Designing a minibinder for a nematode galectin

Target, a galectin from Caenorhabditis sp. 36 PRJEB53466, possibly one domain of it: MSTARSAKLIVKNETTNQFFMLRALYRLTGVANQSSGWQMIKPEHDGTPVEITFPTGVTSPTCEFRLHAIKYQIAEDPADPLAITFDGRRLVVEELFVPDKNNWFEHTLVDADNEETIEIAANFPIISIKSAGKTTVHLFRRADL

Starting design, a 63-residue minibinder: MKEKIRKLIPRARREIKKVSSKYRRTLRINLKLLESMVDDDNNGEDAIPFMEQIVSFLKKFLQ

Modelled complex:
């Protein structure tokens, strides 16, 4: 009997020099959307894990999640009027990324112990999602405003 | 703070159209982020300084 109670969604920033302002939206079947909130993920660091808690008594529960990301780069001109200060650095927006066709990524818990981990290796516009020994690659599109 | 930001957003949206095209895209992305942050109850404390800085430079460009 599976006793999996949660999944951890962990975004790993695999770049050496880019900052990702990132939010995950996630939902369980029949439940309203939830948000991880926005966080800045530093180069070569992991974001704060997003805990997705599943109801008891459901065999192989499914969650869906969606990532929104803004890529920041270190400002060439520290006096750039549109730069922000973060972690002692001046950052400017480079790109806004949304999932291609605005699709939700889907994850179904397998026969896991206490907790499954969904690892997202992020180098926007490309991400790799690894869970349960499987890896899929996804392309985000640049959003035009 | 959030109520004041929500009032700023419609004004900023109108006024960004009048700003130099050099800055327009970046301002729109930052405004979209600000709007998303203000509507999200789960932001960490780190988001507050971001919102404040975005508000600050939006006000400068919209004077």
């Amino acid at each position: 009997m599976s006793t999996a109670r949660s999944a951890k969604l962990i975004v790993k920033n695999e770049t050496t020099n880019q900052f990702f302002m990132l939010r995950a939206l996630y939902r369980l079947t029949g439940v309203a959307n939830q948000s991880s909130g926005w966080q800045m993920i530093k180069p070569e660091h992991d974001g704060t894990p997003v805990e997705i808690t599943f109801p008891t008594g459901v065999t192989s529960p499914t969650c869906e999640f969606r990532l929104h990301a803004i890529k920041y780069q270190i400002a060439e001109d520290p006096a750039d009027p549109l730069a922000i200060t973060f972690d002692g650095r001046r950052l400017v927006v480079e790109e806004l990324f949304v999932p291609d066709k605005n699709n939700w990524f889907e994850h179904t818990l397998v026969d896991a112990d206490n907790e499954e981990t969904i690892e997202i290796a992020a180098n926007f516009p490309i991400i790799s999602i690894k869970s349960a020994g499987k890896t899929t690659v996804h392309l985000f599109r640049r959003a035009d405003l | 703070m959030k109520e004041k930001i929500r009032k700023l957003i419609p004004r900023a949206r109108r006024e960004i159209k009048k700003v130099s095209s050099k800055y327009r895209r970046t301002l729109r992305i930052n405004l979209k982020l600000l709007e998303s942050m203000v509507d999200d109850d789960n932001n960490g404390e780190d988001a507050i300084p971001f919102m404040e800085q975005i508000v600050s430079f939006l006000k400068k460009f919209l004077q």

The site is a largely hydrophobic stretch of the target's strands, including Met21, Ile70, Ile84, Val93 and Leu96, together with the loop residues Trp38 and Leu82 and the charged Arg23 and Glu95. The binder meets it with its second and third helices and the loop between them. Nothing here was measured: all structures and effects on binding are computed predictions.

Each round mutates the template, meaning the best design so far, and is compared with it. Mutated residues are the binder's, and the residues they touch are the target's.

1. What does glutamate in place of Ile29 do, where the second helix rests on Ile70, Val93, Leu96 and Leu145? The design is predicted to bind worse and is dropped. Glu29 touches only Val93 and Leu96, and the binder's Arg25 loses its salt bridge to Glu95. A carboxylate probably suits this oily patch poorly.

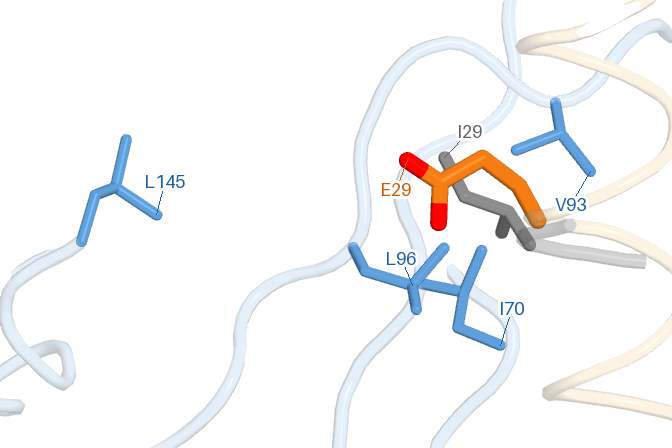
Glutamate in place of Ile29 by the target's Ile70, Val93, Leu96 and Leu145, with the old side chain gray, the new one orange and target residues blue. These views use one predicted model apiece and draw its polar contacts as dashes; a bond that most other predictions lack is treated as absent in the text.

2. Lys32, a helical turn further on, lies against Leu145. How does tyrosine fare in its place? It is expected to help, and this design becomes the template. Tyr32 rests on Leu96 and Val98, where a broad ring probably covers hydrophobic surface better than lysine can. The binder's Arg25 also trades a hydrogen bond to the backbone of Glu94 for one to that of Ala143.

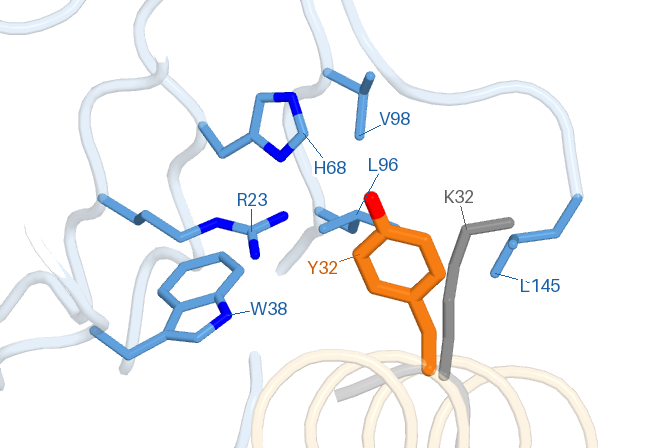
Tyrosine in place of Lys32, with the target's Leu96, Val98 and Leu145.

3. What about tyrosine in place of Arg28, which only grazes Leu145? Predicted binding is about the same, so the template stays. The ring also just brushes Leu145, suggesting that this position is too peripheral to matter much.

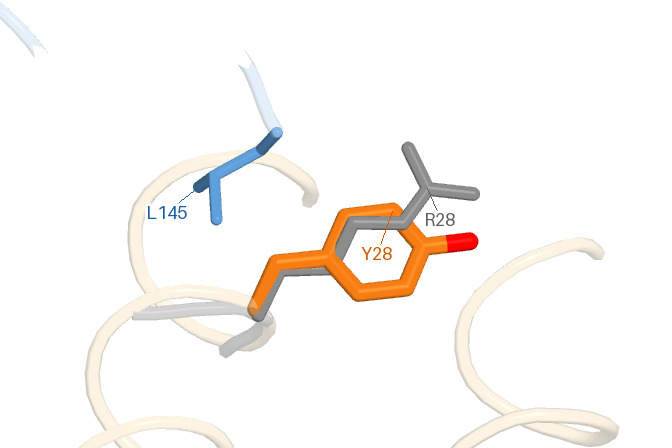
Tyrosine in place of Arg28, near the target's Leu145.

4. Arg25 pairs with Glu95 and bonds to the Ala143 backbone, close to the like-charged Arg142; Asn30 grazes Val93; and Asn43 bonds to the Trp38 backbone. What follows from lysine in place of Arg25 and aspartate in place of both asparagines? By the model, the design is far less likely to bind, and it is dropped. No reliable bound arrangement emerges, so contacts cannot show which mutation is responsible.

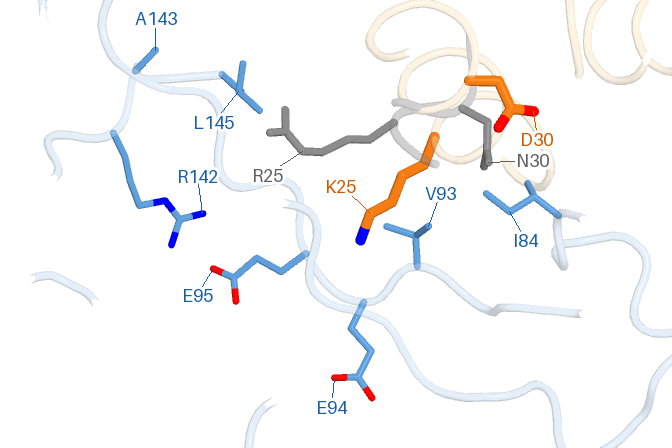
Lysine in place of Arg25 and aspartate in place of Asn30, with the target's Val93, Glu95, Arg142 and Ala143.

5. Consider glutamine in place of Asn43, glutamate in place of Phe50 and valine in place of Ile54. Asn43 bonds to the Trp38 backbone, third-helix Phe50 covers Met21, Met40, Ile84 and Phe86, and Ile54 has no lasting contact. What is the net effect? The design is predicted to bind better, and all three mutations enter the template. Gln43 keeps the bond and adds packing on Gly37 and Trp38, Glu50 retains all of phenylalanine's partners but Met21, and Val54 grazes Ile84. In the binder's loop, Asp46 gains Gln39 and Thr48, and Ala47 gains Met21. A better-seated loop may explain the gain, but no single mutation can be credited.

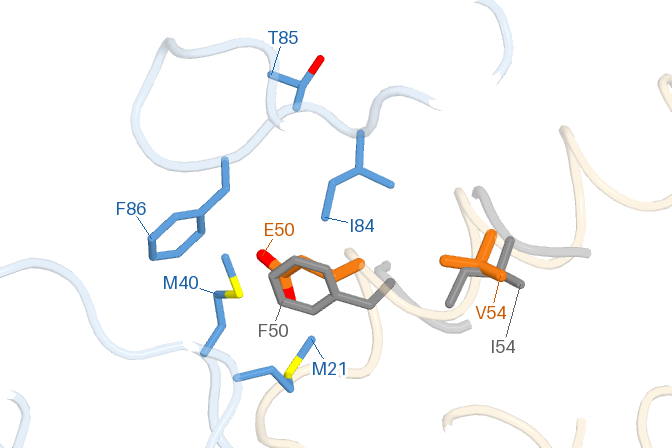
Glutamate in place of Phe50 and valine in place of Ile54, with the target's Met21, Met40, Ile84 and Phe86.

6. Tyr32 rests on Leu96 and Val98, Gln43 on Gly37 and Trp38, and Phe61 on Leu82. What if lysine, phenylalanine and methionine, respectively, take their places? The set is expected to hurt greatly and is discarded. The binder shifts, Lys32 holds only Leu96, and neither Phe43 nor Met61 keeps a stable contact. Losses across the whole interface probably add up.

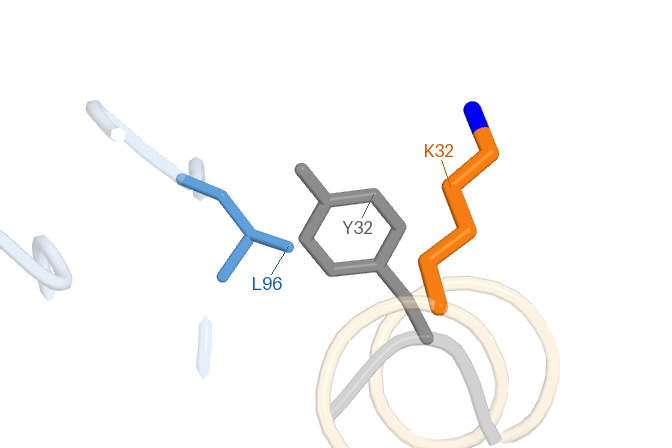
Lysine in place of Tyr32 by the target's Leu96, with the old binder laid onto the new pose.

7. Val54 only brushes Ile84, so what happens with proline in its place? Predicted binding is far worse, and valine stays. Pro54 grazes Leu82 and Ile84, while the binder's Asp40 loses its salt bridge to Arg23 and its Tyr32 leaves Val98. Proline lacks a backbone amide hydrogen and probably distorts the third helix.

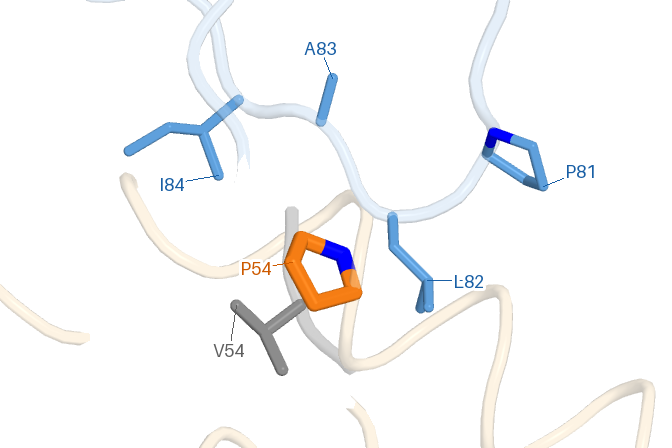
Proline in place of Val54, with the target's Leu82 and Ile84.

8. Does it matter if glutamine stands in place of Thr26, which leans on Leu82? The model finds binding about as likely as before, and the template is unchanged. Gln26 leans on Leu82 too, so either polar side chain seems able to supply this contact.

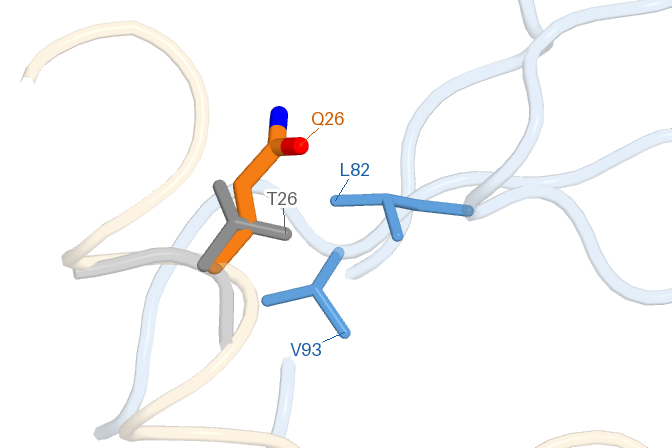
Glutamine in place of Thr26, with the target's Leu82 and Val93.

9. Arg25 pairs with Glu95, Leu33 sits among Met21, Trp38 and Ile70, and Gln53 touches Ile84 and bonds to the Thr85 backbone. How do glutamate, glutamine and lysine, respectively, do in their places? The design is predicted to bind much worse and is set aside, with no dependable pose. Charge repulsion at Glu95 and a polar group in a hydrophobic cluster are plausible causes, though neither is isolated.

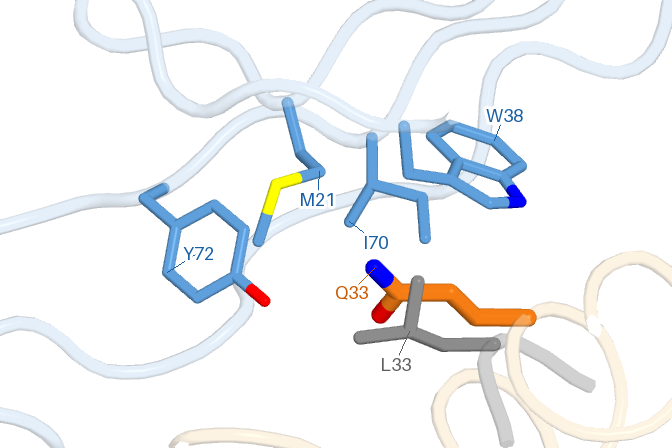
Glutamine in place of Leu33, with the target's Met21, Trp38, Ile70 and Tyr72.

10. In the binder's loop, Asp40 forms a salt bridge with Arg23 and a hydrogen bond with Ser35. What does glutamate do in its place? It is expected neither to help nor to hurt, and aspartate stays. Glu40 makes both interactions, so the loop apparently absorbs the extra length.

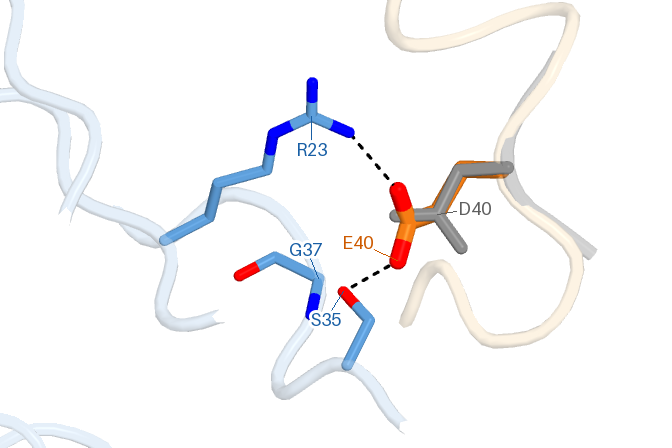
Glutamate in place of Asp40, with the target's Arg23, Ser35 and Gly37.

11. Take phenylalanine in place of both Arg25 and Met37, with lysine in place of Tyr32. These positions currently pair with Glu95, graze Trp38, and cover Leu96 and Val98, respectively. Which way does the prediction move? Binding becomes far less likely, by the model, and the template stands. Phe25 merely brushes Glu94, Phe37 still only grazes Trp38, and Lys32 misses Val98. Losing both the salt bridge and the tyrosine ring is a likely explanation.

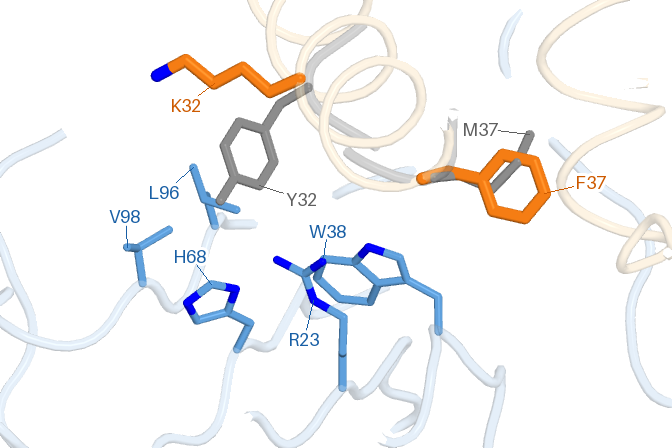
Lysine in place of Tyr32 and phenylalanine in place of Met37, with the target's Trp38, Leu96 and Val98.

12. Thr26 touches Leu82, Val54 grazes Ile84, and Glu50 lies on Met40, Ile84 and Phe86. What comes of tyrosine in place of the first two and valine in place of the third? The combination is expected to hurt badly and is not kept. Tyr26 moves to Val93, Val50 adds Met21, and Tyr54 packs on Ile84 and bonds to Tyr72. Those contacts do not explain the decline, although the binder's Gln43 loses its packing on Gly37 and Trp38, hinting at a displaced loop.

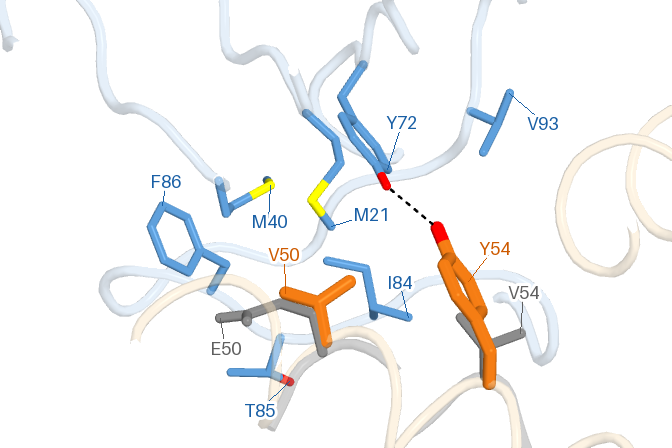
Valine in place of Glu50 and tyrosine in place of Val54, with the target's Met21, Met40, Tyr72, Ile84 and Phe86.

13. Ile29 contacts Ile70, Val93, Glu95 and Leu96; Leu33 contacts Met21, Trp38 and Ile70; and Met51 contacts Trp38. What about methionine, tryptophan and isoleucine in their respective places? Predicted binding is worse, so the template remains. Met29 spreads to Glu94 and Leu145 but leaves Ile70, Trp33 keeps leucine's partners, and Ile51 loses Trp38. Fit may matter more here than bulk.

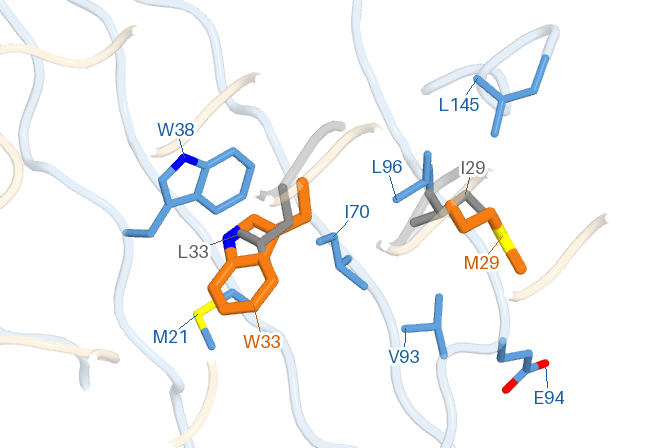
Methionine in place of Ile29 and tryptophan in place of Leu33, with the target's Met21, Trp38, Ile70, Val93 and Leu96.

14. What happens with alanine in place of Asp40, the partner of Arg23 and Ser35? The model rates this design less likely to bind, and it is dropped. Ala40 makes no lasting contact, and the binder's Gln43 lets go of Trp38. Since glutamate is tolerated here, the carboxylate probably helps anchor the loop.

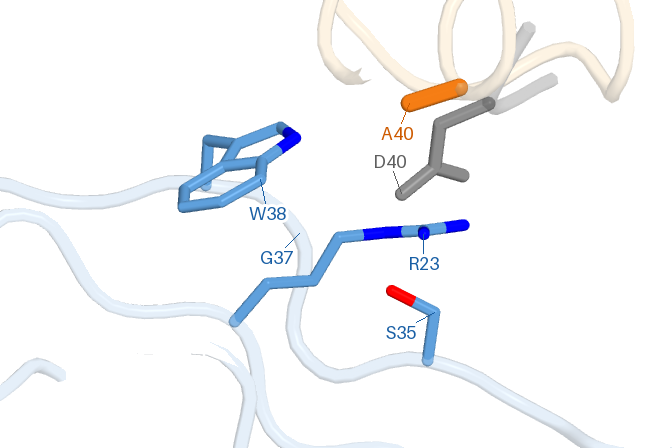
Alanine in place of Asp40, with the target's Arg23, Ser35 and Trp38.

15. Tyr32 covers Leu96 and Val98, Ala47 sits against Met21 and Trp38, and Phe57 spans Leu82 and Ile84. How do arginine, glutamate and leucine fare in their respective places? The design is predicted to bind far worse and is discarded. The binder shifts: Arg32 bonds to the Asp144 backbone and Glu47 pairs with Arg23, but they lose Val98 and Met21, and Leu57 loses Ile84. The new polar contacts apparently cannot make up for the lost packing.

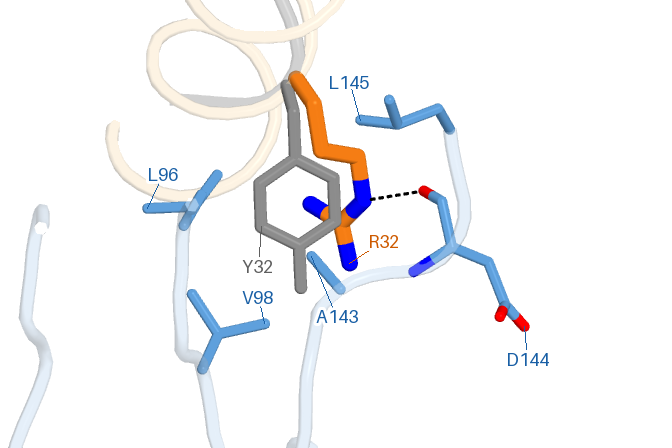
Arginine in place of Tyr32 by the target's Leu96, Asp144 and Leu145, with the old binder laid onto the new pose.

16. What does histidine do in place of Arg28, which brushes Leu145? The prediction hardly moves, and arginine stays. His28 makes the same glancing contact as tyrosine did, again suggesting a permissive edge position.

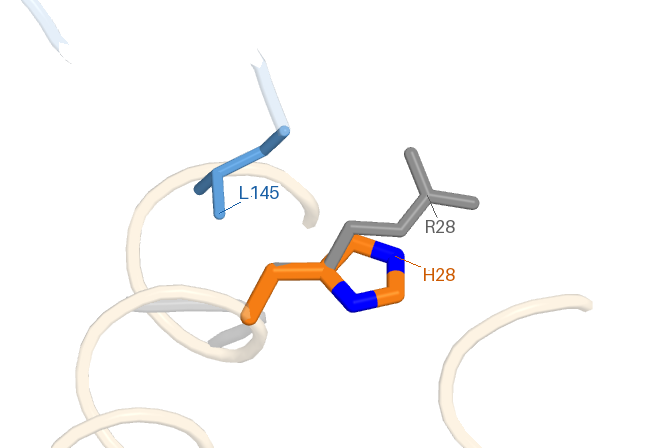
Histidine in place of Arg28, near the target's Leu145.

17. Ile29 and Leu33 share Ile70, Leu33 also meets Met21 and Trp38, and Met37 grazes Trp38. What if leucine, alanine and isoleucine take their respective places? This is expected to hurt, and the template is retained. Leu29 loses Ile70, Ala33 only skims Ile70 and Tyr72, and the binder's Arg25 loses its salt bridge. Ile37 gains packing on Met21 and Trp38, but probably too little to offset the thinner cover on Ile70.

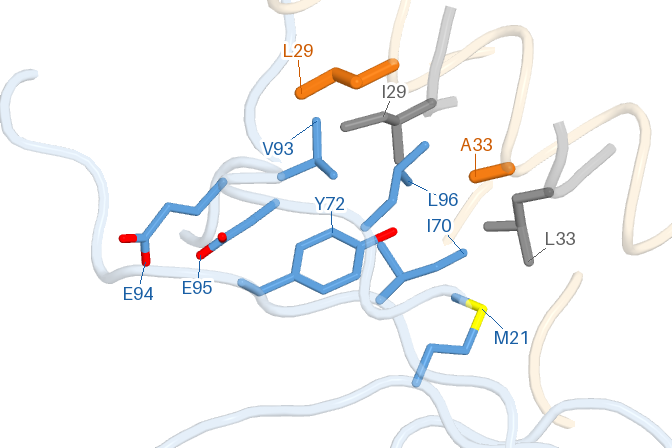
Leucine in place of Ile29 and alanine in place of Leu33, with the target's Met21, Ile70, Tyr72, Val93 and Leu96.

18. Consider valine in place of Ile29 and methionine in place of Leu33, both over Ile70, plus leucine in place of Asp46, which touches Gln39 and bonds to Thr48. What results? The design is predicted to bind about equally well, so the template stays. Val29 holds Ile70, Val93 and Leu96, Met33 keeps leucine's partners, and Leu46 packs on Gln39 and Thr48. Valine, branched near the backbone like isoleucine, may preserve the central fit.

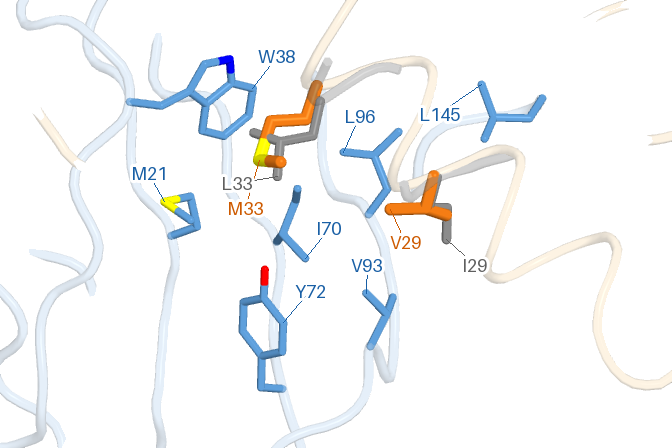
Valine in place of Ile29 and methionine in place of Leu33, with the target's Met21, Trp38, Ile70, Val93 and Leu96.

19. Asn42, in the binder's loop, rests against Ser35. What does leucine do in its place? By the model, binding is far less likely, and asparagine stays. Leu42 touches Ser35 and the target's Leu25, but the binder shifts, its Gln43 loses the bond to Trp38 and its Leu33 leaves Met21. Asparagine may support a loop shape that leucine disfavors.

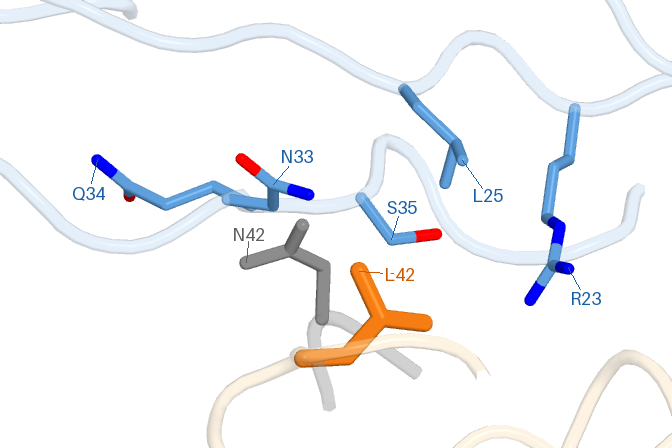
Leucine in place of Asn42 by the target's Leu25 and Ser35, with the old binder laid onto the new pose.

The best design overall comes from round 5, with tyrosine in place of Lys32, glutamine in place of Asn43, glutamate in place of Phe50 and valine in place of Ile54. It is predicted to bind better than the starting design, and its interface is modelled with confidence.

Final design: MKEKIRKLIPRARREIKKVSSKYRRTLRINLYLLESMVDDDNQGEDAIPEMEQVVSFLKKFLQ

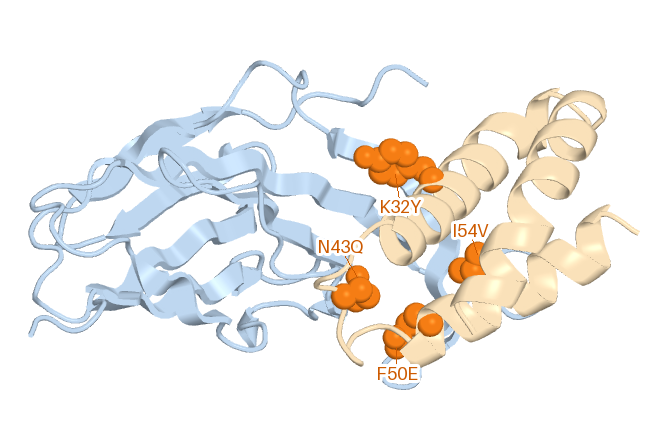
The final complex, with the target pale blue, the binder pale orange and side chains that differ from the start as orange spheres.

The predictions favor hydrophobic cover of the target's strands from the binder's second helix: isoleucine or perhaps valine at 29 to reach Ile70, tyrosine at 32 over Leu96 and Val98, and leucine or perhaps methionine at 33 against Met21 and Trp38. In the binder's loop they favor a carboxylate at 40 facing the target's Arg23, and asparagine at 42.

The binder's Gln43, Glu50 and Val54 are favored as a set. Its Arg25, paired with the target's Glu95, and its Phe57 and Phe61, on the target's Leu82, look worth keeping, though they were changed only alongside other residues. Binder position 28 tolerates variety, and 26 accepts glutamine. The predictions argue against a negative charge at 29, proline in the third helix at 54, alanine at 40 and leucine at 42, and against assuming that a new contact repays disturbing the existing ones.